Q: How does a binder grip a site where aromatic rings and exposed backbone lie among charged side chains?

A: It has to cover the rings while leaving polar groups with partners or water. Here a nanobody faces such a site on a YmaF family protein from Paenibacillus. All structures and binding changes come from computer prediction, not measurement.

Q: These are the sequences, numbered sequentially along each chain rather than by an antibody scheme.

Target: MFATNCQAHAHAFYGSTSINLGHRHNVRFFTYPVNGGPSDCHFHRFQGITYTQDQHFHRFNGYTGPPVYLPDGSHFHWVDDVVDDEPFEFRGQYYITVTGIPRHRHSFQGRTGPPLGYEPPSW

Starting nanobody: EVQLAESGGGLVEPGGSLRLSCAASGRITSKSPMGWGRQAPGKQRELVATIFKGNVTYYVDSVKGRFTISRDNAKNTVYLQMNSLKPEDTAVYYCNAVPDPDWGDFEDSWGQGTQVTVSS

Backbone model:
């Protein structure tokens, strides 16, 4: 009997943060890959930066929640997190704190998309 | 780095109960998922229960309704209350945790394990 194999996969997330100080940021990332299926207790790490808004961006790091199984056999994960409070801007090949913008936070939440990057069964 | 100290394993009759505890220290906060896995002889280790930020819980189907995971964030301690134990629950139970994501080290940690034996 062939047992269910857990394959490495990732998820995409698209969303916006909450509004704070009169603005919000778009958030887009791919999670780190993990071996797992929809009926086990896997979760994904993610990290990245927000899109720039009002001349700054924020960093974020976190973990998704557990898989949420869908009727079609796919799954997603809930994301519920908060960006780092330090505002940054790019300066050429690096970024620095924007001292004219007070430290502030934004929350973001939503579901990921479906699994990405599974190896085809015929490989 | 995260350090994990497990306790509460033992020998119990079918239908009995045990409560496992795992104290965590190091780079861990309430944002860090914590949980329990188990490994029976001749089998691969499986995750059994996980508690996430906001006390969101997940259980594998074989333990739903019988096992309850909980966390005391003030003590960084996670518990597994195991009721209605069956011989198939016999395994070494391992505590699992990942560090706070803000520390940059994402390797999860496992404890040394505590034996649970359910004998008829």
């Amino acid at each position: 009997m062939f047992a269910t194999n857990c394959q490495a996969h990732a998820h995409a997330f698209y969303g916006s943060t909450s509004i704070n100080l009169g603005h919000r940021h778009n958030v887009r990332f791919f999670t780190y890959p993990v071996n797992g299926g929809p009926s086990d207790c896997h979760f994904h790490r993610f990290q990245g930066i927000t899109y720039t808004q009002d001349q700054h961006f924020h960093r974020f790091n976190g973990y998704t929640g557990p898989p949420v199984y869908l009727p079609d056999g796919s799954h997603f994960h809930w994301v519920d997190d908060v960006v780092d409070d330090e505002p940054f801007e790019f300066r050429g090949q690096y970024y620095i704190t924007v001292t004219g913008i007070p430290r502030h936070r934004h929350s973001f939440q939503g579901r990921t998309g479906p699994p990405l990057g599974y190896e085809p069964p015929s490989w | 780095e995260v350090q994990l100290a497990e306790s509460g394993g033992g020998l119990v009759e079918p239908g009995g109960s045990l409560r496992l505890s795992c104290a965590a220290s190091g780079r861990i906060t309430s944002k860090s998922p914590m949980g329990w896995g188990r490994q029976a002889p001749g089998k691969q280790r499986e995750l059994v229960a996980t508690i996430f930020k906001g006390n969101v819980t997940y259980y594998v189907d074989s333990v739903k309704g019988r096992f309850t995971i909980s966390r005391d964030n003030a003590k960084n301690t996670v518990y597994l209350q195991m009721n209605s134990l069956k011989p198939e629950d016999t395994a070494v139970y391992y505590c699992n945790a990942v560090p706070d994501p803000d520390w940059g080290d994402f390797e999860d940690s496992w404890g040394q394990g505590t034996q649970v034996t359910v004998s008829s």

The nanobody's Phe52, in CDR2, rests on target Cys41, Phe43, Gly65 and Pro66. Does F52W bind better or worse?

A: Worse, by prediction. The variant finds no reliable placement, perhaps because the larger ring does not fit.

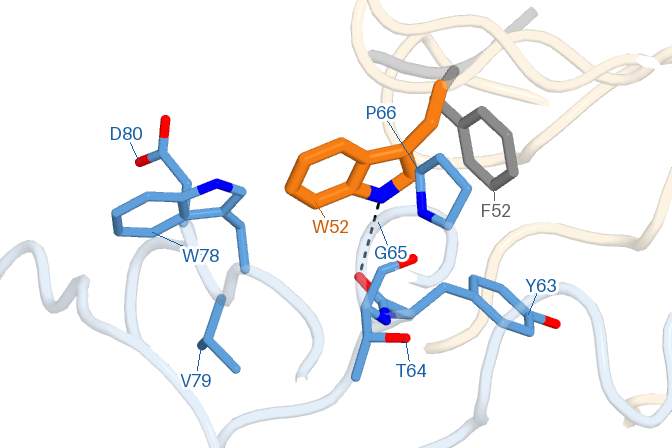
F52W near target Tyr63, Gly65 and Pro66, with the old side chain gray, the new one orange and the target blue. These views use one predicted model apiece and draw its polar contacts as dashes; the text goes by what most predictions agree on, which may be fewer bonds.

Q: In CDR1, Pro33 lies against target Phe43 and Tyr63; in CDR3, Pro101 covers target Asn61, Gly62 and Tyr63. Would P33N with P101L hold more firmly?

A: No, less firmly in the model, and the pose is uncertain. Losing prolines may loosen the loops, but neither edit can be blamed alone.

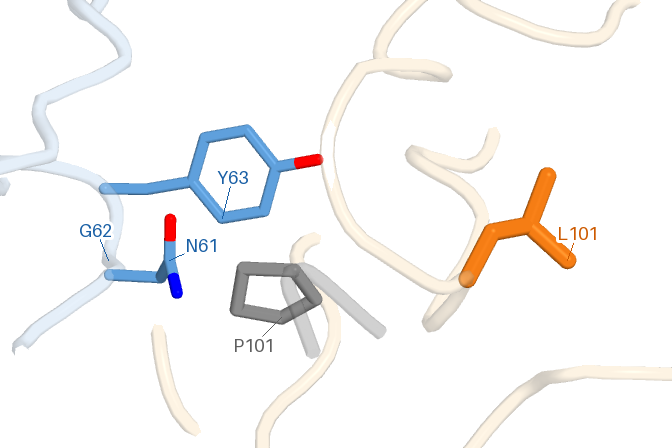
P101L, overlaid on the earlier pose, beside target Asn61, Gly62 and Tyr63.

Q: CDR2's Lys53 bonds to target Asp80's backbone and forms a salt bridge with Asp81. Would K53H with F52M hurt the grip?

A: Yes, predicted binding weakens, with no dependable pose. The pair gives up a ring and a full positive charge, and either could matter.

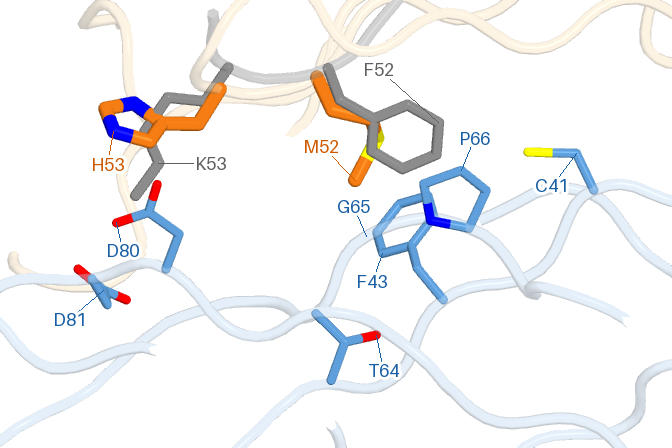
F52M and K53H near target Phe43, Pro66, Asp80 and Asp81.

Q: Asp108 in CDR3 has no steady target contact. Could D108E weaken the interaction?

A: Unlikely; it is predicted to strengthen it, and becomes the running best. Glu108 meets target Pro38 and Ser39, hydrogen bonding to the serine's backbone and side chain, probably thanks to its extra methylene. The nanobody's Tyr58 meanwhile loses its backbone bonds to target Ser39 and Asp40.

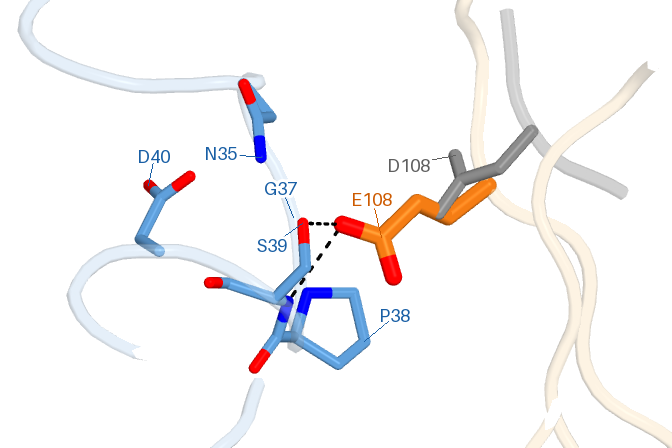
D108E beside target Pro38, Ser39 and Asp40.

Q: Is E108T, replacing that partner of target Ser39, an improvement or a regression?

A: A predicted regression, without a trustworthy pose. Threonine may be too short to make the same bonds.

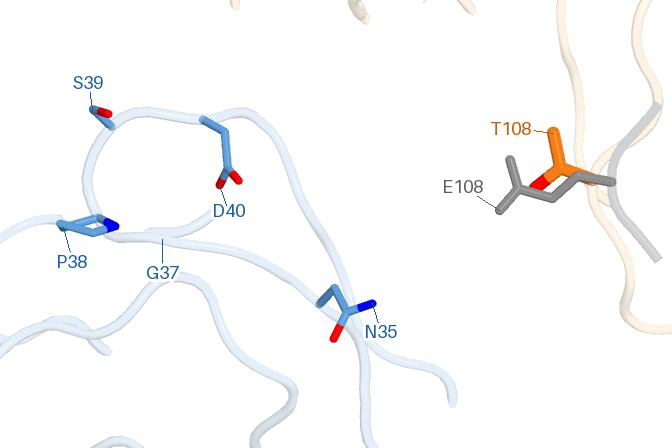
E108T near target Pro38 and Ser39.

Q: What happens if we go with E108V at the same spot?

A: Computed binding is roughly unchanged, and Glu108 stays. Valine touches target Met1 instead, which may compensate. The Ser39 bonds are therefore apparently not indispensable.

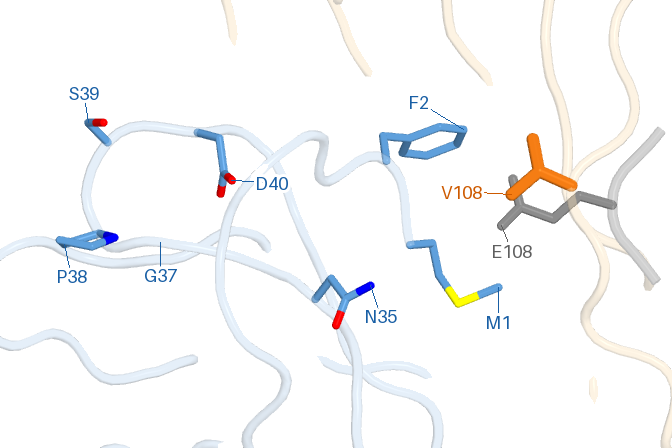
E108V with target Met1, Pro38 and Ser39.

Q: CDR2's Tyr58 now touches only target Pro66, and CDR3's Phe106 leans on target Arg45. Does Y58F with F106I bind better or worse?

A: Better, by prediction, making this the running best. Phe58 contacts target His42, Pro66 and Pro67, while Ile106 keeps Arg45. Shedding an unpaired hydroxyl may help, though the edits are not separated.

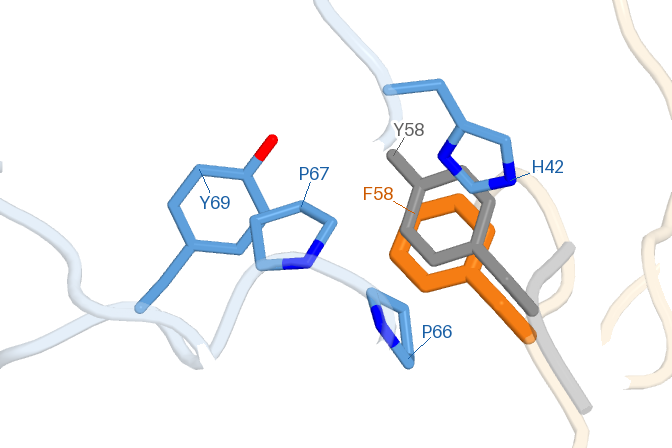
Y58F beside target His42, Pro66 and Pro67.

Q: Pro33 sits on the target's rings and Lys53 by its aspartates. Would P33E with K53H hold more firmly?

A: No, far less firmly in the model, which cannot place it with confidence. Putting a charge against the rings and removing one near the acids could both be costly.

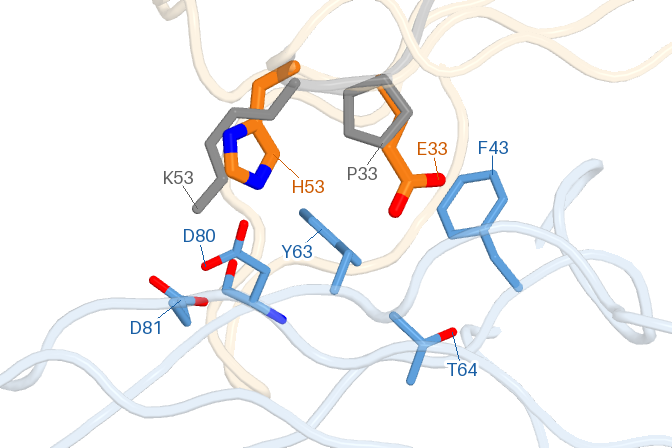
P33E and K53H, overlaid on the earlier pose, near target Phe43, Tyr63, Asp80 and Asp81.

Q: Glu108 now spans target Gly37 to Ser39, close to the like charge of Asp40. Would E108Q hurt the grip?

A: Yes, predicted binding falls sharply and the pose is unresolved. A carboxylate may accept Ser39's hydrogen bonds better than an amide, but since valine was tolerated, the contacts don't explain so large a loss.

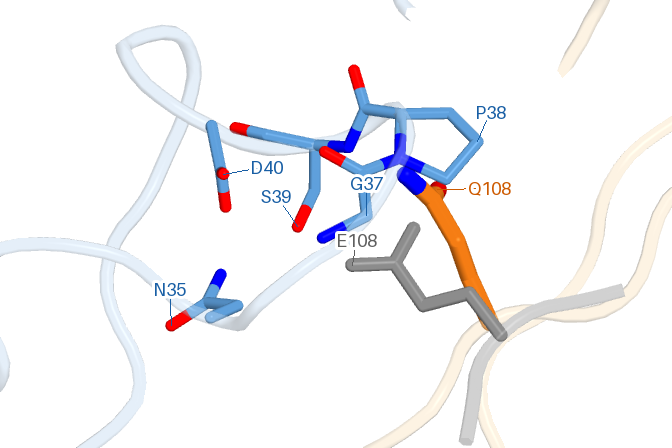
E108Q, overlaid on the earlier pose, near target Ser39 and Asp40.

Q: Phe58 covers target His42 and two prolines, while CDR3's Gly104 grazes target Arg45. Could F58S with G104I weaken the interaction?

A: Unlikely; it is expected to stay similar, and neither edit is kept. Ser58 retains only Pro66, Ile104 still just brushes Arg45, and the nanobody's Thr50 loses target His42. The contacts don't explain why this costs so little.

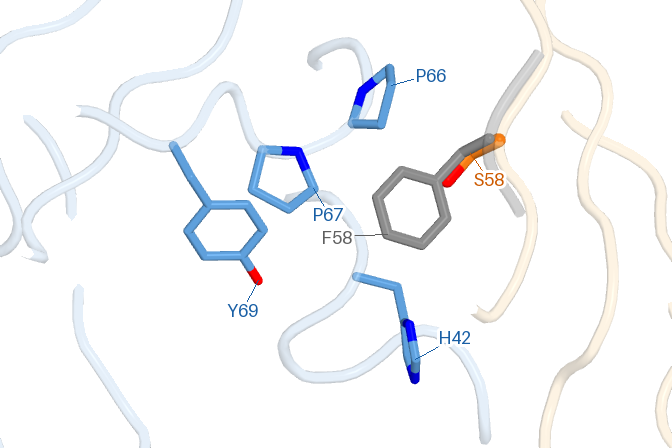
F58S near target His42, Pro66 and Pro67.

Q: Asp100 in CDR3 has no lasting target contact. Is D100Q an improvement or a regression?

A: A predicted improvement, and the new running best. Gln100 only skims target Tyr63, but the nanobody's Asp102 gains a backbone bond to target Arg45, and its Trp103 meets target Gln47 and Arg59. Phe58 lets go of target Pro67. Removing a charge may let this acidic loop settle differently.

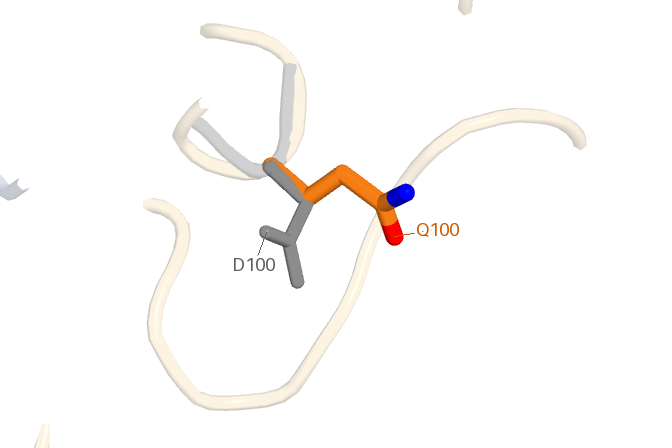
D100Q, with no target residue close enough to be drawn.

Q: CDR3's Val98 touches target Phe43 and Tyr63, and Ile106 touches target Arg45. What happens with V98A plus I106F?

A: Predicted binding improves, and both edits enter the running best. Ala98 keeps only Tyr63, while the restored Phe106 reaches Asn35, Arg45 and Tyr63. Gly104 loses a backbone bond to target Arg45. The smaller alanine may make room for the ring, though neither edit is isolated.

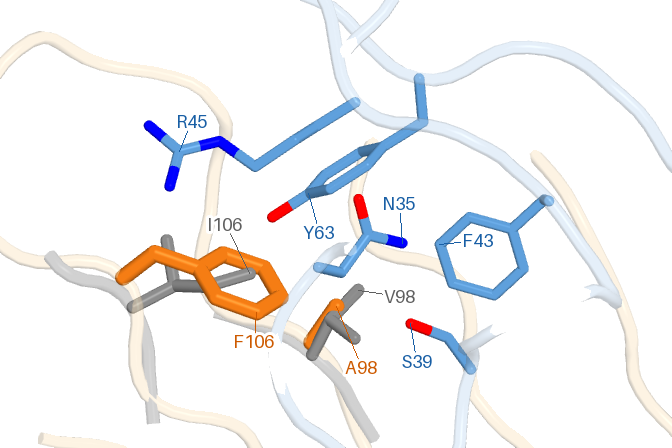
V98A and I106F among target Asn35, Phe43, Arg45 and Tyr63.

Q: Thr50 in CDR2 nestles against target His42 and hydrogen bonds to it. Does T50Y bind better or worse?

A: Worse, by prediction. Tyr50 moves onto target Phe43, and both it and Phe58 lose His42, suggesting the ring is too bulky for that arrangement.

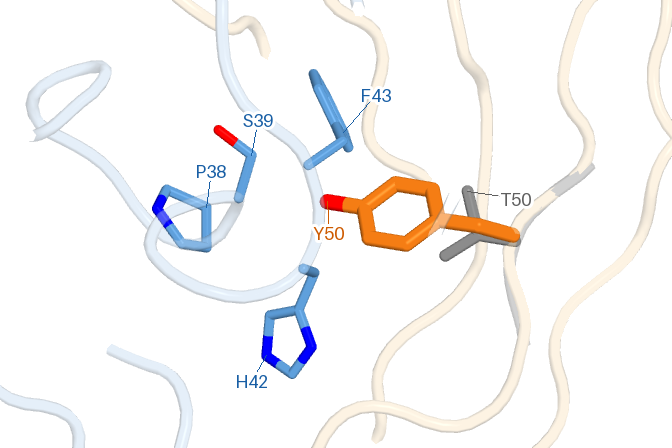
T50Y beside target His42 and Phe43.

Q: Pro101 still covers target Asn61 to Tyr63. Would P101L alone hold more firmly?

A: No, far less firmly in the model. Leu101 makes a backbone bond to Asn61 but loses the packing, and Lys53's salt bridge shifts from target Asp81 to Asp80. Proline's compact, rigid ring probably suits this flat stretch of strand.

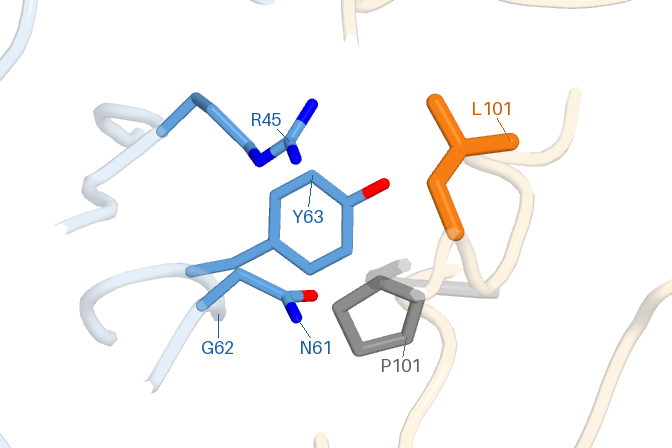
P101L beside target Asn61, Gly62 and Tyr63.

Q: CDR3's Asp102 now has just a glancing contact with target Asn61. Would D102L hurt the grip?

A: Yes, severely, by prediction. Leu102 gains backbone bonds to target Arg45 and Asn61, yet Thr50 loses target His42 and Glu108 loses target Gly37. The acid may have complemented Arg45 from a distance, but the contacts don't clearly account for the drop.

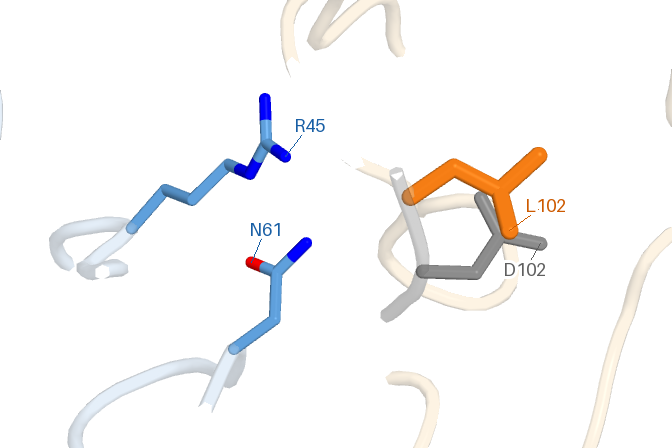
D102L near target Arg45 and Asn61.

Q: Phe106 sits among target Asn35, Arg45 and Tyr63. Could F106D weaken the interaction?

A: Yes, the predicted loss is large. Asp106 holds no steady contact, the pose shifts, and Thr50 and Phe58 leave target His42. Despite the arginine, this spot seems to favor a hydrophobic side chain.

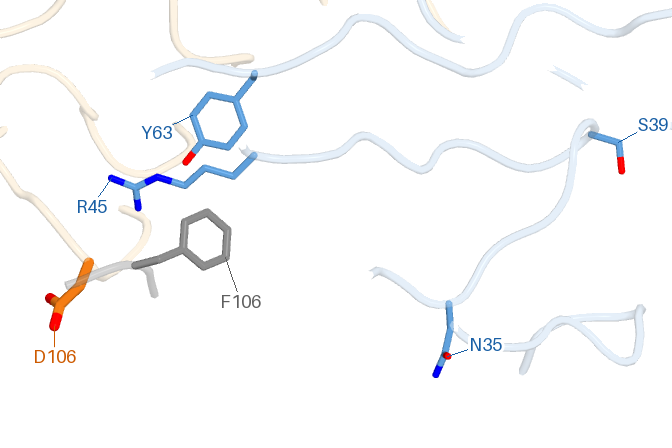
F106D near target Asn35, Arg45 and Tyr63.

Q: Which design comes out best overall?

A: The one carrying Y58F, V98A, D100Q and D108E, with position 106 back to phenylalanine. It is predicted to bind far better than the start, with moderate confidence in its interface.

Final nanobody: EVQLAESGGGLVEPGGSLRLSCAASGRITSKSPMGWGRQAPGKQRELVATIFKGNVTFYVDSVKGRFTISRDNAKNTVYLQMNSLKPEDTAVYYCNAAPQPDWGDFEESWGQGTQVTVSS

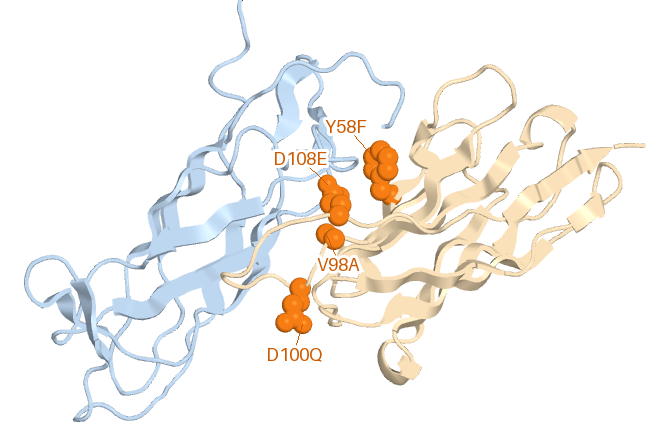
The final complex, with the target pale blue, the nanobody pale orange and changed side chains as orange spheres.

Q: What does this target want from a binder?

A: The predictions favor compact or aromatic cover over target Phe43, Tyr63 and the neighboring strand, supplied by Pro33, Phe52, Pro101 and Phe106 beside a small Ala98. Around that, they favor Thr50 at target His42, Glu108 at target Ser39, neutral Gln100 and acidic Asp102. Lys53 pairs with target Asp81, though it and Pro33 were changed only alongside other edits. Position 58 appears more forgiving.

They disfavor larger rings at 50 or 52, leucine at 101 or 102, an acid at 106, and threonine or glutamine at 108.